# Reading a nanobody's interface with an NYN domain protein

The starting design is a nanobody that sits across helices and loops of its target, a bacterial NYN domain-containing protein.

Target sequence: MEKIAILVDVQNVYYTCREQYGRHFDYNQFWSQVTQNRTVVKANAYAIASKDPQQRQFHHILRGIGFEVMLKPFIQRSDGSAKGDWDVGIALDGYELAQEVDTVVLVSGDGDFEPLVTRIAQRFQVKVEVYGVPKLTAQHLIDVASQFHPIEHRLLL

Starting nanobody: EVQLVESGGGVVQPGGSLRLSCAASGFTDDDYAMYWYRQAAGIERELIARISSDGIADYVDSVKGRFTISRDNSENTMYLQMNSLRAEDTGLYYCAKVRGVGEYPSAIIWGQGTLVTVSS

Folding the sequences together gives this model.
């Protein structure tokens, strides 16, 4: 059975679904779809900590589905800007997991992942599937994916 | 407080049909999906059918073409029409609801389940 690793960029998915559709990503339907006839080696959902009490409940839902929740603190930078992102962490985990699986599934439209996708496909001959909101996914990321799956109404609440 | 109550389960012969209902009470939500899960003995609960807030239905391959999910928003009820039932369809059938609140799909609400047994 095909072995997969799943990496979900929670903030990217939330903001792109909200921006394009005003709706939420359906993690239950996604899980059902992506895991058919496949063995999940690892499924990580990467999130930035917030003070919203609803976040803890959401993380319990994700864990109940099958995700490990990877949580990073929100960090205010010295220039007054605020950033918290997982790009480097997702890329490092993706590179490591690519050695253990047949397919890496990336859920993000962020074009900064193009070098990860290109490198792991070339180095390890792994397939890389990308899920993203089509109008808000970088074309150069789509171009290097083994398969692009648009996030649209069938993957929304 | 939202409660989900399943009904319509029972014993049926292979090839038979059943219609499950999931009645919801006590909720006013803008944006939610509803689901049918089933749990056979010794197996984890699996999603089998989903209907979105805008009425789009999706199914796992094993039930596609045999099962139909629908919702009646005026009665706050979801249905699962199950045709051409097979022995492997035996199990506890749960309805579930997930809604979006703020940044998150934040609450999953489960019913108590209704038993479907397909046997000769």
């Amino acid at each position: 059975m095909e072995k997969i690793a799943i990496l979900v960029d929670v903030q990217n998915v939330y903001y792109t679904c909200r921006e394009q559709y005003g709706r939420h990503f359906d993690y239950n339907q996604f899980w059902s779809q992506v895991t058919q006839n496949r063995t999940v080696v690892k499924a990580n959902a990467y999130a930035i900590a917030s003070k919203d009490p609803q976040q803890r409940q959401f993380h319990h839902i994700l864990r109940g589905i099958g995700f490990e929740v990877m949580l990073k603190p929100f960090i205010q930078r010295s220039d007054g800007s605020a950033k918290g992102d997982w790009d480097v962490g997702i890329a490092l985990d993706g590179y490591e997991l690519a050695q253990e699986v047949d397919t890496v599934v990336l859920v993000s439209g962020d074009g900064d992942f193009e070098p990860l996708v290109t490198r792991i496909a070339q180095r390890f001959q792994v397939k890389v599937e990308v899920y993203g909101v089509p109008k808000l996914t970088a074309q150069h990321l789509i171009d290097v994916a083994s398969q692009f799956h648009p996030i649209e109404h069938r993957l929304l609440l | 407080e939202v409660q989900l109550v399943e009904s319509g389960g029972g014993v049926v012969q292979p090839g038979g049909s059943l219609r499950l209902s999931c009645a919801a009470s006590g909720f006013t939500d803008d944006d939610y999906a509803m689901y049918w899960y089933r749990q056979a003995a010794g197996i984890e609960r699996e999603l089998i059918a989903r209907i979105s807030s805008d009425g789009i239905a999706d199914y796992v391959d094993s039930v596609k073409g045999r099962f139909t999910i629908s919702r009646d928003n005026s009665e706050n009820t979801m249905y699962l029409q199950m045709n051409s039932l097979r022995a492997e369809d035996t199990g506890l059938y749960y309805c579930a609801k997930v809604r979006g609140v703020g940044e998150y799909p934040s609450a999953i609400i489960w019913g108590q389940g209704t038993l479907v047994t397909v046997s000769s």

Numbering is sequential along each chain and follows no antibody scheme. The binder's Y35 and Y37 hydrogen-bond to target D26 and N28, respectively. In its CDR2 loop, R50 and D58 form salt bridges with target D26 and R154. Its CDR3 loop lays Y104 against target Q55 and F58, and P105 against target H24, F58 and L157.

All structures and outcomes here are computed rather than measured, with each predicted complex judged at its interface. Each round changes the template, meaning the best binder so far.

## The CDR loops and their footprint

Q: What's the binding verdict on S to E at position 52 with V to Q at position 101?

A: Unfavorable: weaker predicted binding, so the template stays. Binder S52 only grazes target R23 and L156, as V101 does target Q54. The variant cannot be placed reliably, and such light contacts do not explain the loss.

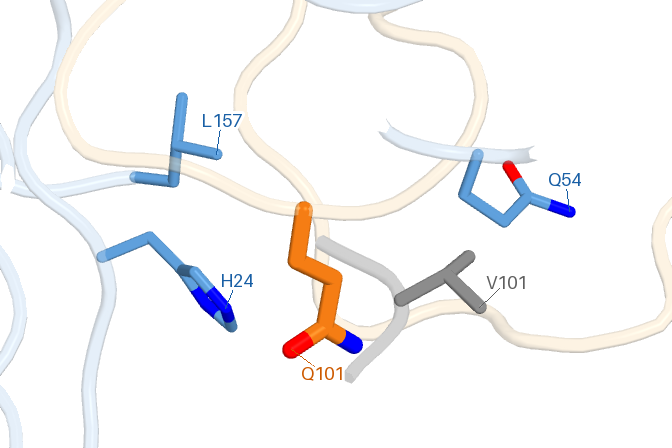
V to Q at position 101, overlaid on the template's pose near target H24, Q54 and L157, with the old side chain gray, the new orange and target residues blue. Throughout, dashed lines are the polar contacts of just the one model drawn; the text counts only contacts that most of the models share.

Q: Does binding survive D to Q at position 31 and I to Q at position 56 intact?

A: No, it is predicted to weaken, and both are dropped. Binder D31 merely brushes target L157, while I56 rests on target H153 and R154. Losing that nonpolar contact may matter, but the variant's pose is uncertain.

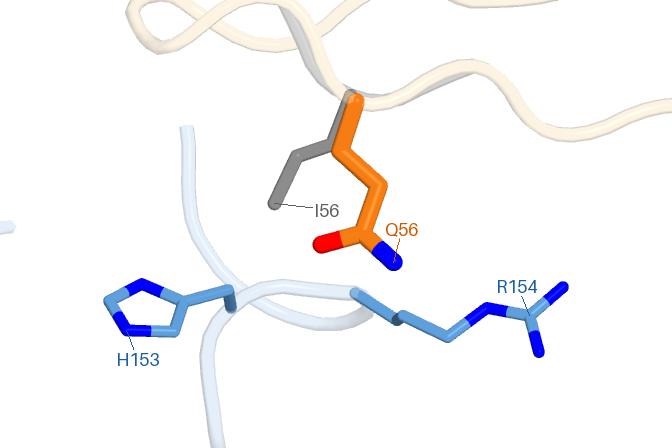
I to Q at position 56, beside target H153 and R154.

Q: Do I to L at position 56 and Y to W at position 104 hold the target more firmly than the template does?

A: Yes, more firmly by prediction, and both enter the template. Binder L56 keeps target H153 but loses R154. W104 gives up tyrosine's hydrogen bond to target Q55, still touches Q55 and F58, and adds Y14 and Q54. Elsewhere, binder L47 reaches target N28, V101's backbone bonds to target Q54, and P105 leaves target F58. The broader ring plausibly helps, though this round cannot separate the changes.

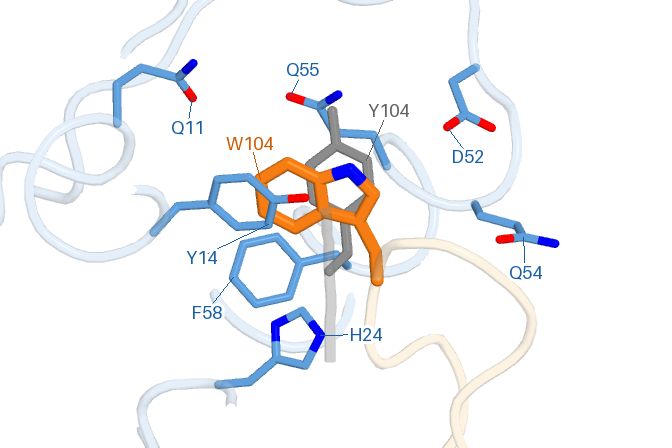
Y to W at position 104, among target Y14, Q54, Q55 and F58.

Q: What's the verdict on Y to H at position 32 with D to M at position 58?

A: Unfavorable: far weaker predicted binding, and neither is kept. Binder Y32 lies against target H24 and L157, while D58 touches target Q29 and pairs with R154. Neutral methionine cannot form that salt bridge, a possible cause, though no dependable pose emerges.

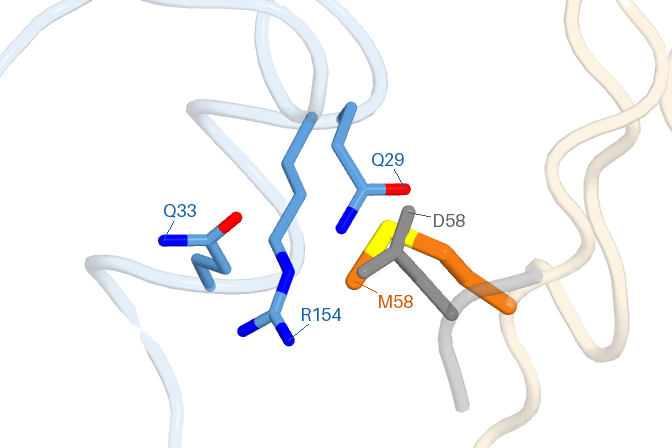
D to M at position 58, near target Q29, Q33 and R154.

Q: Does binding survive V to I at position 98 and I to Y at position 108?

A: No, it weakens in the model, so the template stands. Binder position 98 still touches target L157. Y108 keeps target I61 and adds a hydrogen bond to N28, while binder L56 regains target R154. These added contacts leave the decline unexplained.

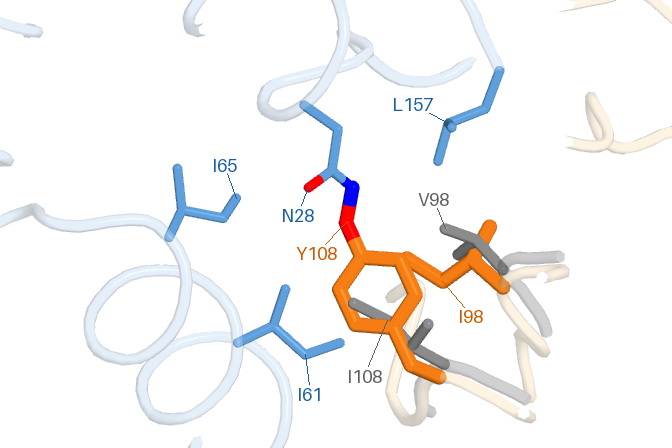
V to I at position 98 and I to Y at position 108, with target N28, I61 and L157.

Q: Is the target held more firmly with Y to R at position 32 and R to Y at position 50?

A: No, far less firmly by prediction, and both are discarded. In the template, Y32 touches target H24 and L157. Binder R50, although near the like charge of target R23, pairs with target D26 and hydrogen-bonds to the backbone of target R154 and L156. Uncharged tyrosine probably cannot sustain that network, but the variant has no trustworthy pose and either change could contribute.

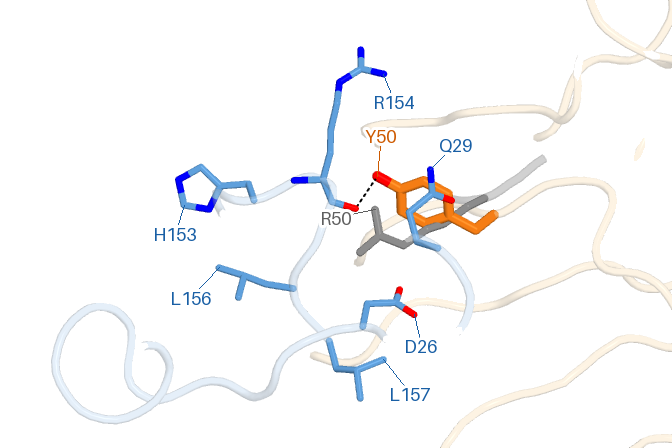
R to Y at position 50, near target D26, Q29, R154 and L156.

Q: What's the binding verdict on Y to H at position 35 with D to W at position 58?

A: Unfavorable: much weaker computed binding, leaving the template as it is. Binder Y35 hydrogen-bonds to target D26 and leans on N28, which the shorter histidine may not reach. Tryptophan also removes the charge that pairs with target R154. Without a reliable pose, both remain possible causes.

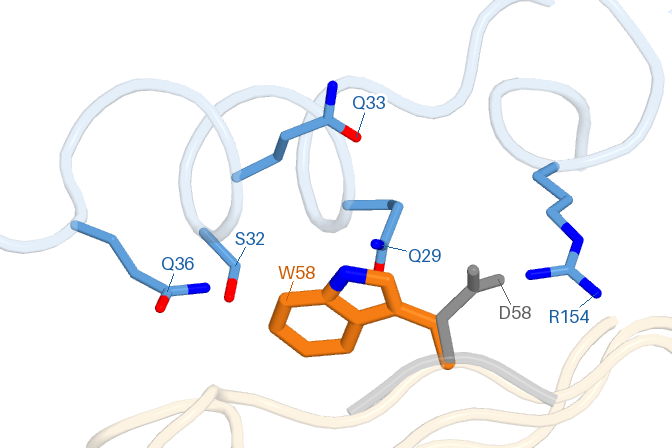
D to W at position 58, overlaid on the template's pose near target Q29, S32 and R154.

## CDR3 at the target's helices, and CDR2 position 50

Q: Does binding survive S to T at position 106 intact?

A: Yes, and predicted binding improves greatly, so T106 joins the template. Serine touches target Q54, whereas threonine reaches Q57 as well. Binder P105 regains target F58, while V101 loses its backbone bond to target Q54. This single change earns the credit, perhaps because its extra methyl group seats the loop more snugly.

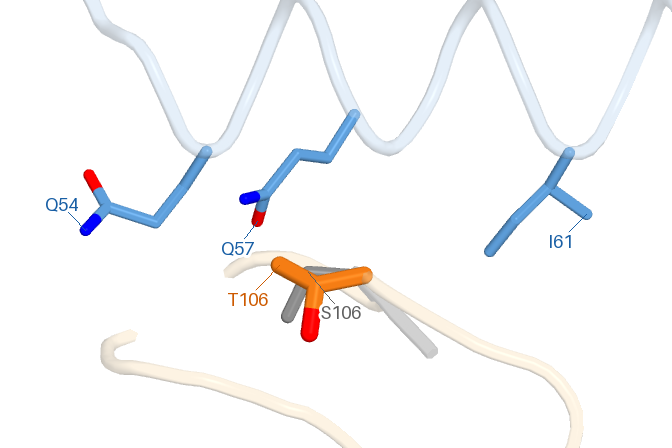
S to T at position 106, beside target Q54, Q57 and I61.

Q: Do R to M at position 50 and W to M at position 104 give a firmer hold?

A: No, the predicted hold is far looser, and neither is retained. Methionine lacks both the charge that binder R50 offers target D26 and the flat ring that W104 spreads over target Y14, H24, Q54, Q55 and F58. Either loss could matter, and the variant's placement is unresolved.

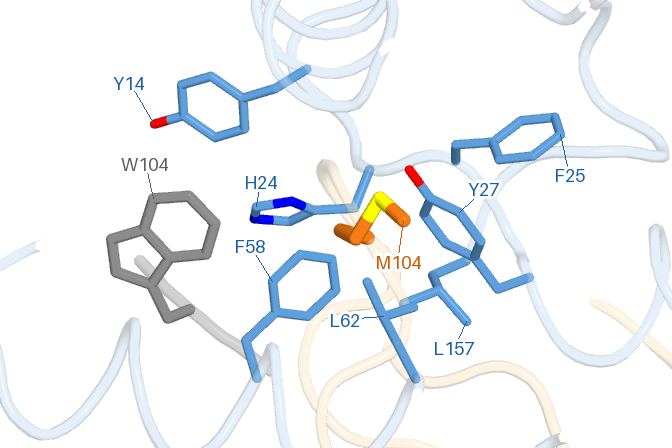
W to M at position 104, overlaid on the template's pose near target Y14, H24 and F58.

Q: What's the verdict on E to P at position 103 with W to Y at position 104?

A: Unfavorable: far weaker modelled binding, so both are dropped. Proline keeps the backbone bond to target H24 but loses glutamate's salt bridge to target R18 and hydrogen bond to Y14. Binder Y104 touches only target Y14 and Q55. In the binder's framework, L47 and V60 also lose target N28 and Q36, respectively. Lost charge pairing and reduced packing may both count.

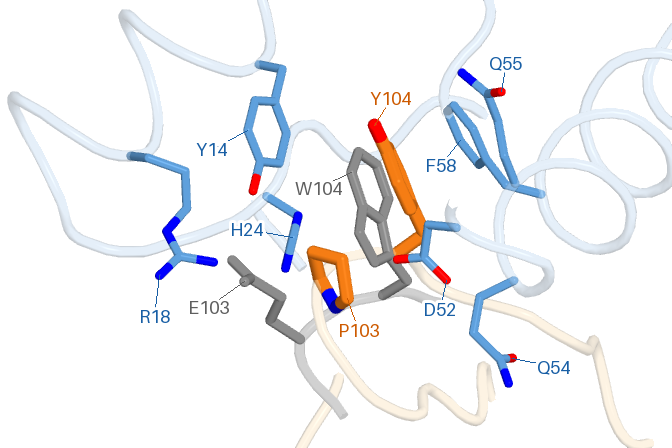
E to P at position 103 and W to Y at position 104, with target Y14, R18, H24 and Q55.

Q: Does binding survive W to Y at position 104 on its own?

A: No, it is predicted to weaken sharply, and W104 stays. Tyrosine keeps target Y14, Q55 and F58 and adds a hydrogen bond to Q55, but loses H24 and Q54. With the change isolated, broad ring coverage appears to be worth more here than that polar bond.

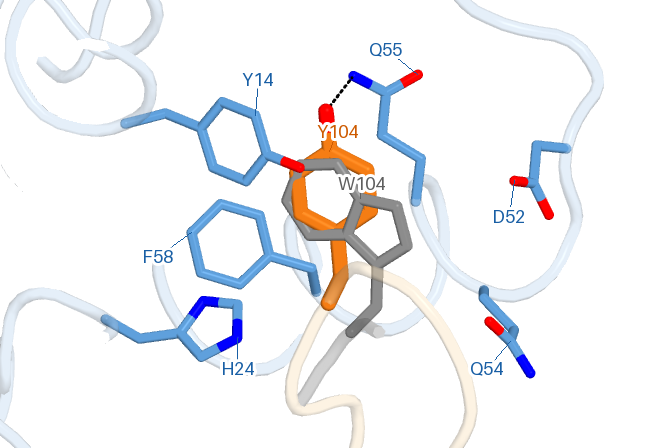
W to Y at position 104, among target Y14, H24, Q54, Q55 and F58.

Q: Is the target bound more firmly after R to Q at position 50 and W to Y at position 104?

A: No, far less firmly in the prediction, and the template stands. No convincing pose emerges. Tyrosine is already costly alone, so any further cost of losing binder R50's salt bridge to target D26 cannot be read from this round.

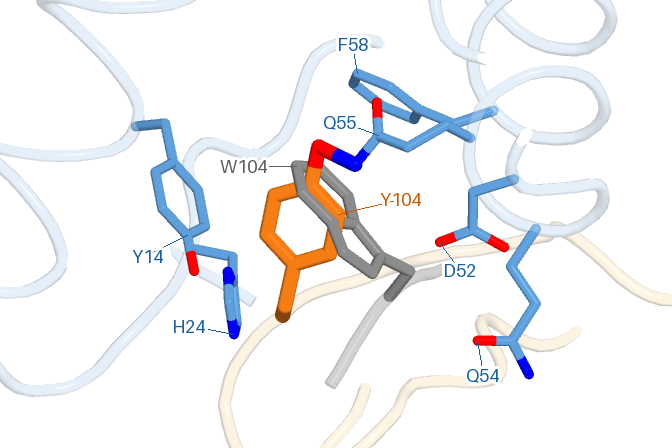
W to Y at position 104, near target Y14, Q54, Q55 and F58.

Q: What's the binding verdict on W to L at position 104 with T to L at position 106?

A: Unfavorable: much weaker predicted binding, and neither is kept. Leucine probably covers less of the patch around target Y14 and F58 than tryptophan does, and it may crowd threonine's place by target Q54 and Q57. The pose is too uncertain to confirm either idea.

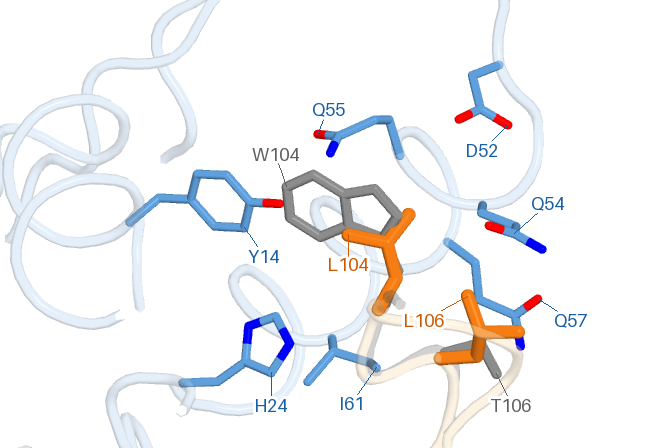
W to L at position 104 and T to L at position 106, with target Y14, Q54, Q55 and Q57.

## Around target Q54, R154 and L157

Q: Does binding survive V to S at position 101 intact?

A: Yes, predicted binding is about the same, and the template keeps valine. Serine trades packing against target Q54 for a hydrogen bond to it, while binder Y32 and A33 pick up target H24 and L157, respectively. The position seems to tolerate either kind of contact.

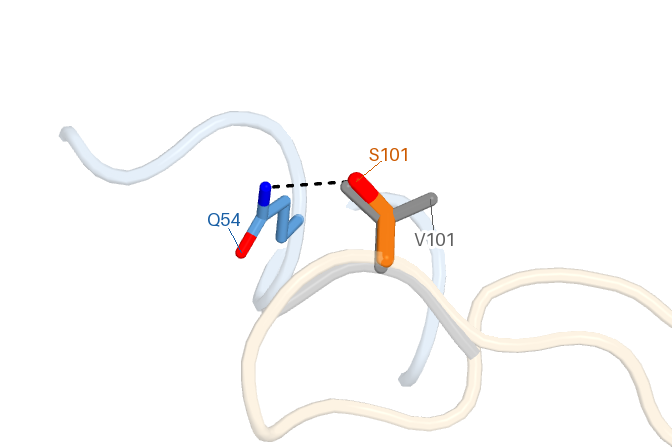
V to S at position 101, beside target Q54.

Q: Do A to T at position 57 and V to E at position 101 leave the target more firmly bound?

A: Yes, more firmly as computed, and both are carried forward. Binder A57 only skims target R154 in the template, whereas T57 makes a backbone hydrogen bond to it. E101 touches target Q54 as valine does. Binder S53 bonds to target R23, R50 no longer sits near that like charge, and Y32 and A33 gain target H24 and L157. Binder D58 and V60 lose packing against target R154 and Q36. The gain may reflect CDR2 settling differently, but neither change is isolated.

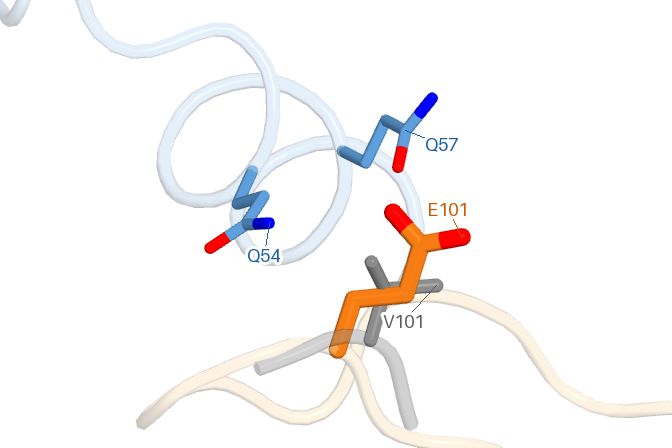
V to E at position 101, near target Q54 and Q57.

Q: What's the verdict on A to V at position 33 with G to I at position 100?

A: Favorable: stronger predicted binding, and both are kept. Binder V33 retains alanine's contact with target L157. G100 has no lasting contact, but I100 rests on target H24 and L157, which binder Y32 now leaves. Binder V60 regains target Q36, E103's backbone bonds to target Y14, and S53 loses target R23. Added nonpolar bulk around target L157 is a plausible reason for the pair's gain.

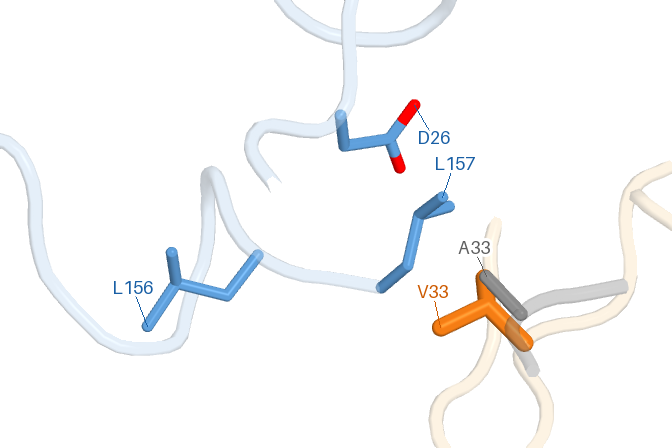
A to V at position 33, near target D26, L156 and L157.

## The whole interface

The best design carries V33, L56, T57, I100, E101, W104 and T106. Its interface is confidently modelled, and it is predicted to bind far better than the start.

Final nanobody: EVQLVESGGGVVQPGGSLRLSCAASGFTDDDYVMYWYRQAAGIERELIARISSDGLTDYVDSVKGRFTISRDNSENTMYLQMNSLRAEDTGLYYCAKVRIEGEWPTAIIWGQGTLVTVSS

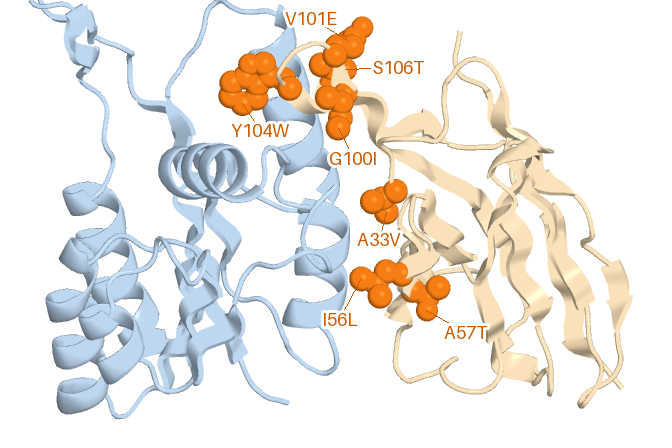
The final complex, with the target pale blue, the binder pale orange and side chains that differ from the start as orange spheres.

The predictions most clearly favor tryptophan at binder position 104, spread across target Y14, Q54, Q55 and F58, and a small branched threonine at 106, against target Q54 and Q57. Single changes support both.

Paired changes suggest keeping complementary charges: binder R50 with target D26, D58 with target R154, and E103 with target R18. They also favor binder Y35 for hydrogen bonds to target D26 and N28, a nonpolar residue at 56 beside target H153, and branched nonpolar residues at 33 and 100 around target L157. Binder position 101 appears more tolerant.

The predictions argue against shrinking the ring at 104, removing those charges, or assuming that an extra hydrogen bond or contact makes a better design.